A nanobody against thioredoxin

Let's begin with a methionine. It sits on a helix just past the active-site cysteines of our target, thioredoxin, and its flexible, oily side chain lies in the middle of the surface our nanobody covers. All the structures here are computed, and so is every verdict on whether a mutation helps, hurts or leaves binding alone; nothing is measured.

The target: MTTKQQFNNFAEMISGADVPVLVDFYAAWCGPCQMMAPILEQVNERLKSKIRIVKIDTDKYPQLASQYQIHALPTLVLFKQGQPVDRIEGVVPAPNLIEHLQALI

The starting nanobody: EVQLVESGGGLVQPGGSLTLSCAASGFTFRLFIMAWYRQAPGKKRELVAGVFGDGDTLYMDSVKGRFTISRDNAKNSVYLQMNSLRAEDTAVYYCAALDERDPTKEYWGQGTLVTVSS

The predicted pose of the binder on its target:
Amino acid sequence: MTTKQQFNNFAEMISGADVPVLVDFYAAWCGPCQMMAPILEQVNERLKSKIRIVKIDTDKYPQLASQYQIHALPTLVLFKQGQPVDRIEGVVPAPNLIEHLQALI
Amino acid sequence: EVQLVESGGGLVQPGGSLTLSCAASGFTFRLFIMAWYRQAPGKKRELVAGVFGDGDTLYMDSVKGRFTISRDNAKNSVYLQMNSLRAEDTAVYYCAALDERDPTKEYWGQGTLVTVSS
Repeated sequence: MTTKQQFNNFAEMISGADVPVLVDFYAAWCGPCQMMAPILEQVNERLKSKIRIVKIDTDKYPQLASQYQIHALPTLVLFKQGQPVDRIEGVVPAPNLIEHLQALI
Repeated sequence: EVQLVESGGGLVQPGGSLTLSCAASGFTFRLFIMAWYRQAPGKKRELVAGVFGDGDTLYMDSVKGRFTISRDNAKNSVYLQMNSLRAEDTAVYYCAALDERDPTKEYWGQGTLVTVSS
């Protein structure tokens, strides 16, 4: 899959989603990124079908990370109707993240 | 200068218990997430448990119900109580400090070895 196809596939996925998409930009070498997995499980349990959670490995998709100016890991970007509407850098406790997302979705 | 000093590792039989300690200095302790990671031979370093500055905790599924993380902000210390130890828990355990406000600031200790063997 070419870099252009990767951009097109991602853009189509977030534009075609019928709920907001929360994208977790991470890397395998990133220790703090491992904390996001249990946090996002709690988010998914609480918000269920109101949000879609997608994880993007920035080592596999470096041009997506560049396109969205991902300079710290982990970074969460919330998309609504294909557009980025919020971003959160670093690790945030699940209760705080859920409250924050509920205000935006 | 930032220092994280782990202690409490050792050899223990399956089903046994150990308490790991980490003494921290050189940063504002209450503003950092404190965590324990572990690395078994030939494996990548993996998260075990974390505790936020406000006391909220998280645990990986492999240790839930067996391990308890806690912190003492007055003593700048974080602890990991490990119960019902299994051979799979054998690893070098690392204390980590992660700045809640600046994701580029992370600090690591040198590790303490835990061996679970008959």

Numbering runs sequentially along each chain, not by an antibody scheme. At the outset, that methionine, target M35, lies against binder I33 in CDR1, L47 in the framework and L98 in CDR3. Each candidate is made from the best design so far, the working design, and compared with it.

Candidate 1. L58F+T104S is predicted to boost binding and becomes the working design. In CDR2, leucine 58 touches only target I39, whereas phenylalanine spreads across M35, P38 and I39, a nonpolar stretch of helix that plausibly suits a broad ring. Binder F52 also gains target I39. Position 104, in CDR3, makes no lasting contact before or after, but this pair alone cannot assign the credit.

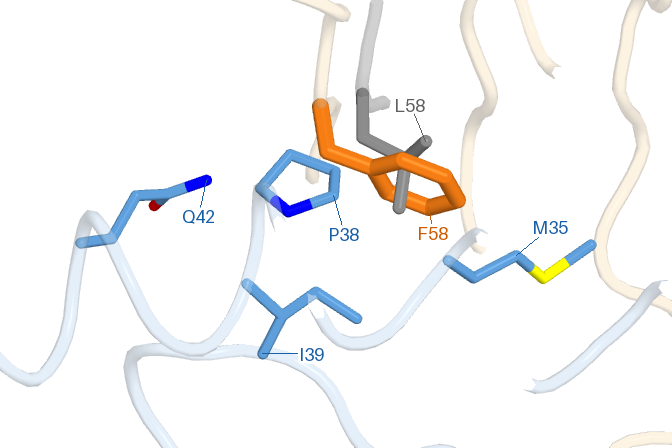
L58F beside target M35, P38, I39 and Q42, with the old side chain gray, the new one orange and the target's residues blue. Throughout, dashed lines are the polar contacts of just the one model drawn; the text follows the consensus of the predictions, so the two can differ.

Candidate 2. F52Y is predicted to diminish binding sharply. The phenylalanine, also in CDR2, rests between target I39 and the loop residues V91, V92 and P93. An added hydroxyl may be unwelcome in such greasy surroundings, but the variant cannot be placed reliably, so its contacts are unknown.

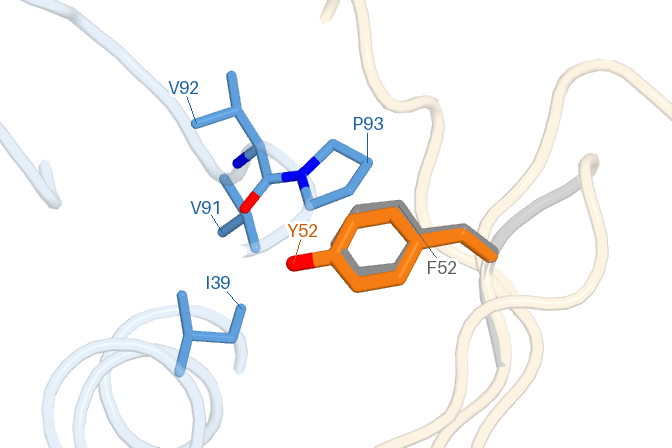
F52Y, laid onto the earlier design's pose, with target I39, V91, V92 and P93.

Candidate 3. With F52L, predicted binding is again greatly diminished, and F52 stays. Leucine is hydrophobic but smaller, and perhaps cannot span the gap from target helix to loop. That is conjecture, since this complex has no trustworthy arrangement either.

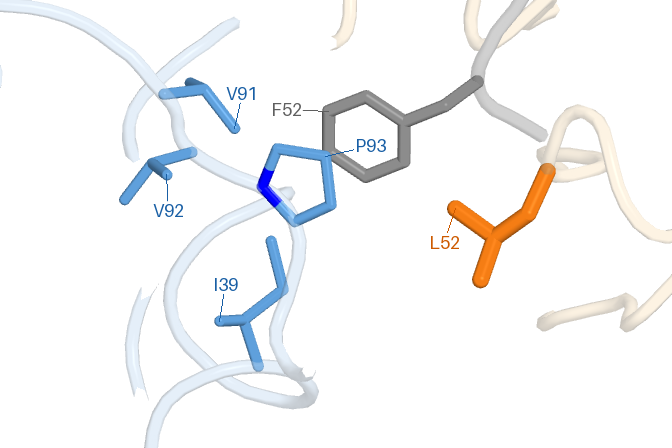
F52L with target I39, V91, V92 and P93.

Candidate 4. F58E diminishes predicted binding. Glutamate still lies along target M35, P38 and I39, and even adds a hydrogen bond to Q42, while binder D56 loses target P93 and P95. The new bond probably cannot repay the cost of holding a charge against a nonpolar surface.

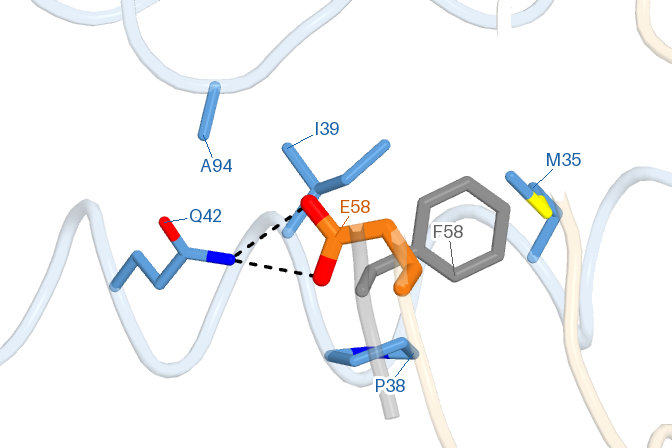
F58E with target M35, P38, I39, Q42 and A94.

Candidate 5. F58L is expected to diminish binding, so we keep F58. Leucine reaches target M35 and I39 but misses P38, and binder F52 lets go of target I39. Notice that S104 is still present: this reversal isolates position 58 and supports crediting the ring for the first gain.

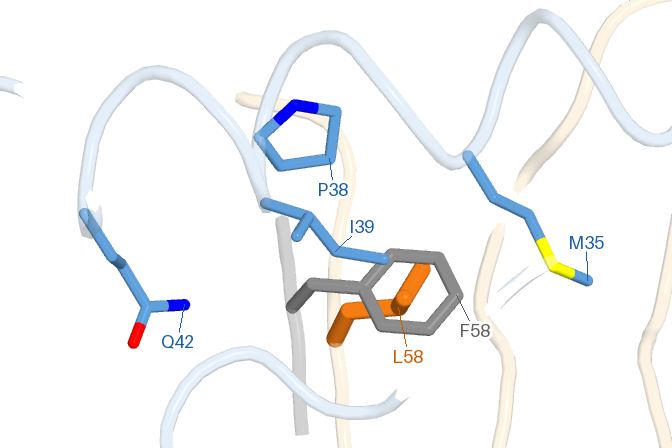
F58L with target M35, P38, I39 and Q42.

Candidate 6. D54S boosts predicted binding and is carried forward. Aspartate and serine both merely graze target P93 from CDR2, so the local contacts don't explain it. Elsewhere, binder Y37 settles against target G31, and binder L98 against target V91. Shedding a charge beside a nonpolar patch may help.

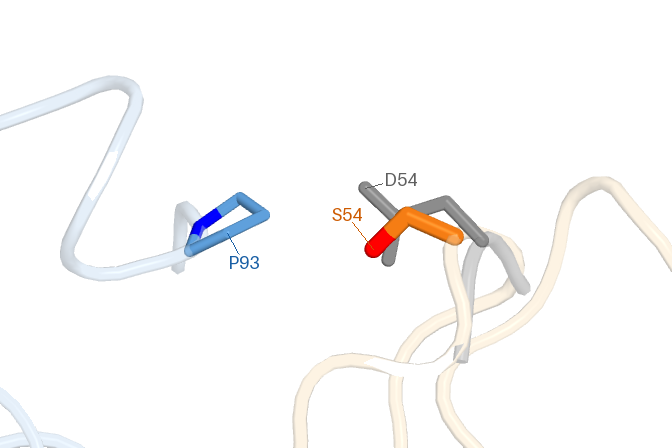
D54S beside target P93.

Candidate 7. F52L+F58V is predicted to diminish binding severely. Of the target residues the rings cover, leucine 52 retains only P93 and valine 58 only P38. The smaller side chains seem to leave the hydrophobic surface underfilled, though we cannot divide the loss between them.

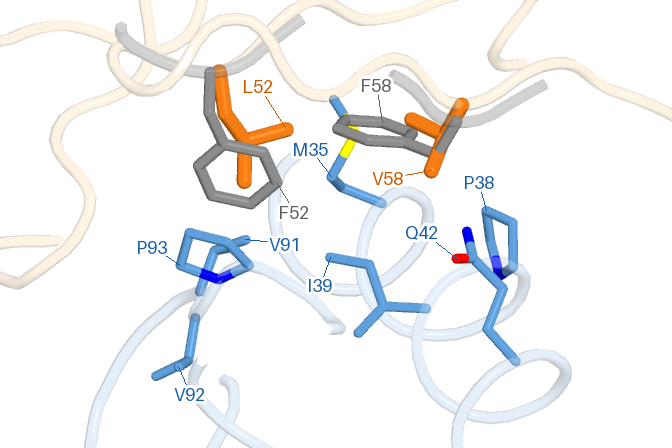
F52L+F58V with target M35, P38, I39, Q42, V91, V92 and P93.

Candidate 8. F32Y leaves predicted binding about the same and is not adopted. Neither ring at this CDR1 position holds a consistent contact with the target, which is probably why a hydroxyl matters so little here.

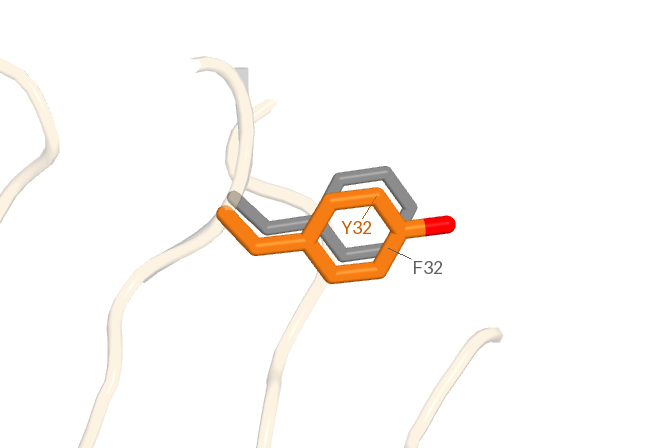
F32Y, with no target residue near enough to draw.

Candidate 9. P103Q is predicted to boost binding, and it joins the working design. Proline, in CDR3, touches target G90. Glutamine keeps that contact, extends to V91 and hydrogen-bonds to its backbone, although binder L98 loses touch with that valine. Even a hydrophobic residue has a polar backbone, and pairing with it likely explains the gain.

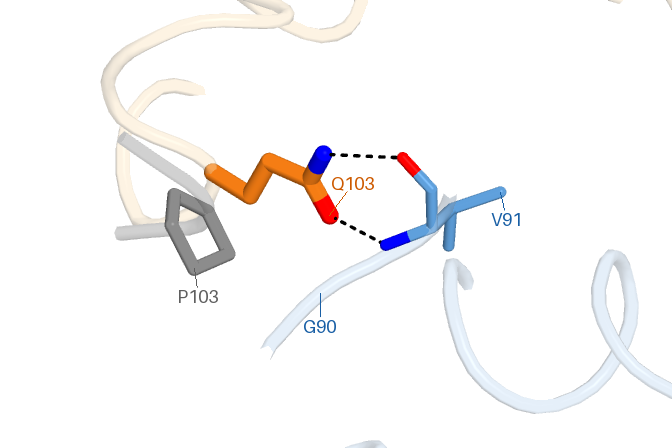
P103Q with target G90 and V91.

Candidate 10. F52Y, now on the updated working design, greatly diminishes predicted binding. This time we have contacts to read: tyrosine keeps target I39 and P93 but loses V91 and V92, and binder D56 parts from target P93 and P95. Making room for the hydroxyl apparently disturbs the fit against the loop.

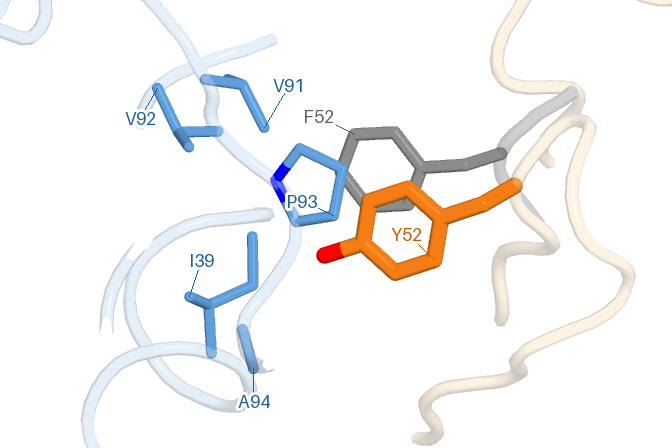
F52Y with target I39, V91, V92, P93 and A94.

Candidate 11. S54M is expected to leave binding essentially unchanged, so serine remains. Its faint brush with target P93 disappears, and methionine finds no stable partner. The extra hydrophobic length seems to go unused.

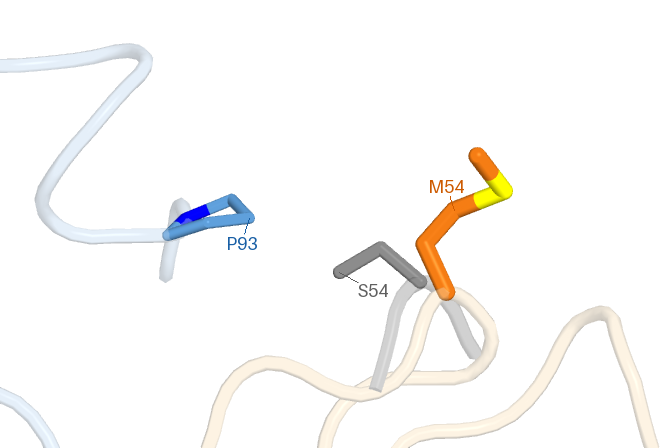
S54M beside target P93.

Candidate 12. S54Y+F58W diminishes modelled binding by a wide margin. Tyrosine 54 gives up serine's light touch on target P93. Tryptophan 58 keeps target M35 and P38 but loses I39, and the backbone hydrogen bonds from binder R45 to target Q34 and binder T57 to target Q42 vanish. An oversized ring at 58 is a plausible cause, but neither mutation is tested alone.

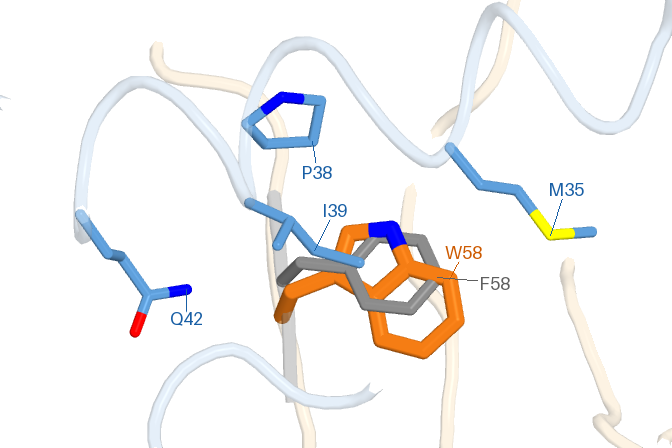
F58W with target M35, P38, I39 and Q42.

Candidate 13. Y59L makes little difference to predicted binding and is not kept. Although it is next to binder F58 in CDR2, this position only skims target P38 with either side chain, so there is presumably little to gain or lose.

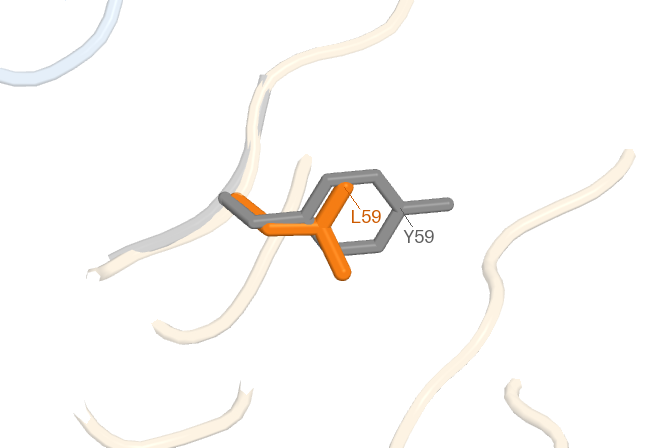
Y59L, with no target residue within drawing distance.

Candidate 14. With S54L, predicted binding holds about level, and the working design stands. Leucine loses the glancing contact with target P93 and settles on nothing else. Serine, methionine and leucine all fare alike, which suggests that the earlier gain comes from removing aspartate more than from adding serine.

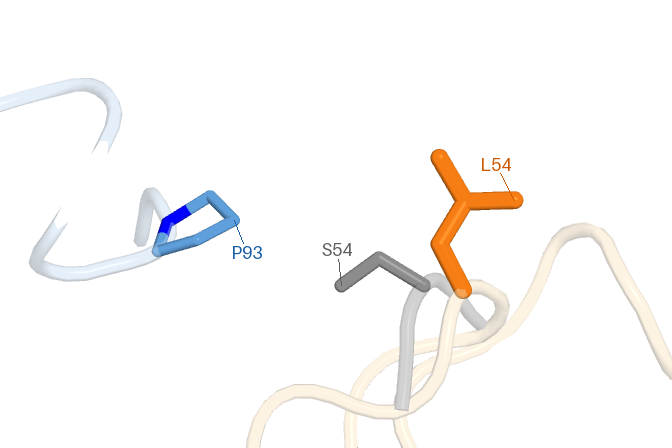
S54L beside target P93.

Candidate 15. F52V+E106I is predicted to diminish binding steeply. Valine 52 holds target P93 but drops I39, V91 and V92. In CDR3, isoleucine 106 keeps glutamate's contact with target P32 and adds G31. The other results at 52 point toward the missing ring, while the effect of E106I alone remains unknown.

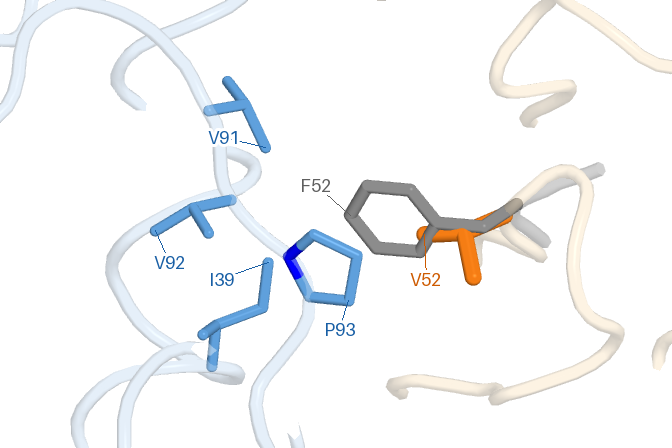
F52V with target I39, V91, V92 and P93.

Candidate 16. I33Y+L98Y strongly diminishes predicted binding and is set aside. Binder position 33 still meets target M35 and V91, and position 98 still meets target P32 and M35, so the contacts offer no explanation. The bulkier, more polar tyrosines may crowd the methionine, and either or both could be responsible.

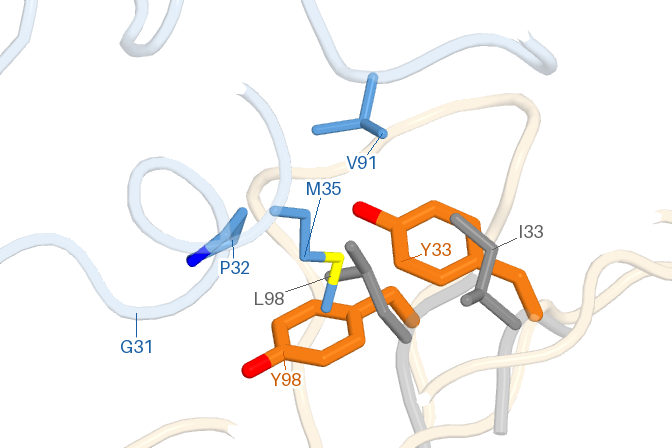
I33Y+L98Y with target G31, P32, M35 and V91.

The best design overall carries D54S+L58F+P103Q+T104S and is predicted to bind far better than the start, with a confidently modelled interface.

Its sequence: EVQLVESGGGLVQPGGSLTLSCAASGFTFRLFIMAWYRQAPGKKRELVAGVFGSGDTFYMDSVKGRFTISRDNAKNSVYLQMNSLRAEDTAVYYCAALDERDQSKEYWGQGTLVTVSS

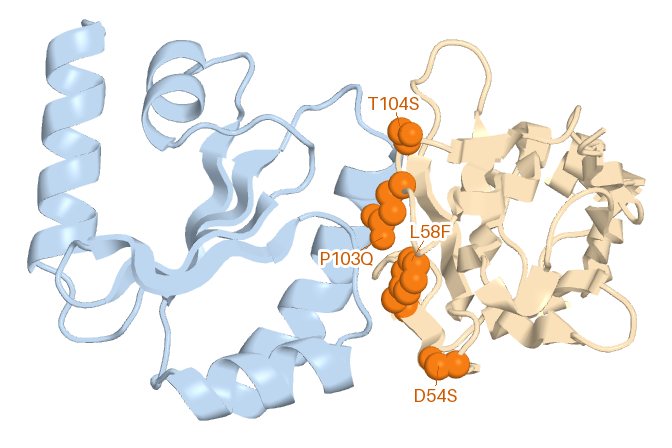
The whole final complex, target pale blue and binder pale orange, with side chains that differ from the start as orange spheres.

So what does this target want? The predictions favor phenylalanine at binder positions 52 and 58, the first bridging target I39 and the V91 to P93 loop, the second covering target M35, P38 and I39. They also favor glutamine at 103, which reaches the backbone of target V91, and an uncharged residue such as serine at 54. Around these, binder I33, L47 and L98 give target M35 aliphatic company, while binder Y37, R45, L47 and T57 make hydrogen bonds along the target helix, though the value of those bonds is not tested separately.

The predictions argue against a hydroxyl or a smaller aliphatic side chain at 52, and against leucine or glutamate at 58. Valine or tryptophan at 58 and tyrosines at 33 and 98 also look risky, on the evidence of paired mutations only. The swaps tried at peripheral positions 32 and 59 change little. Above all, the modelled site favors nonpolar side chains of a closely matching size, with a polar partner for its exposed backbone.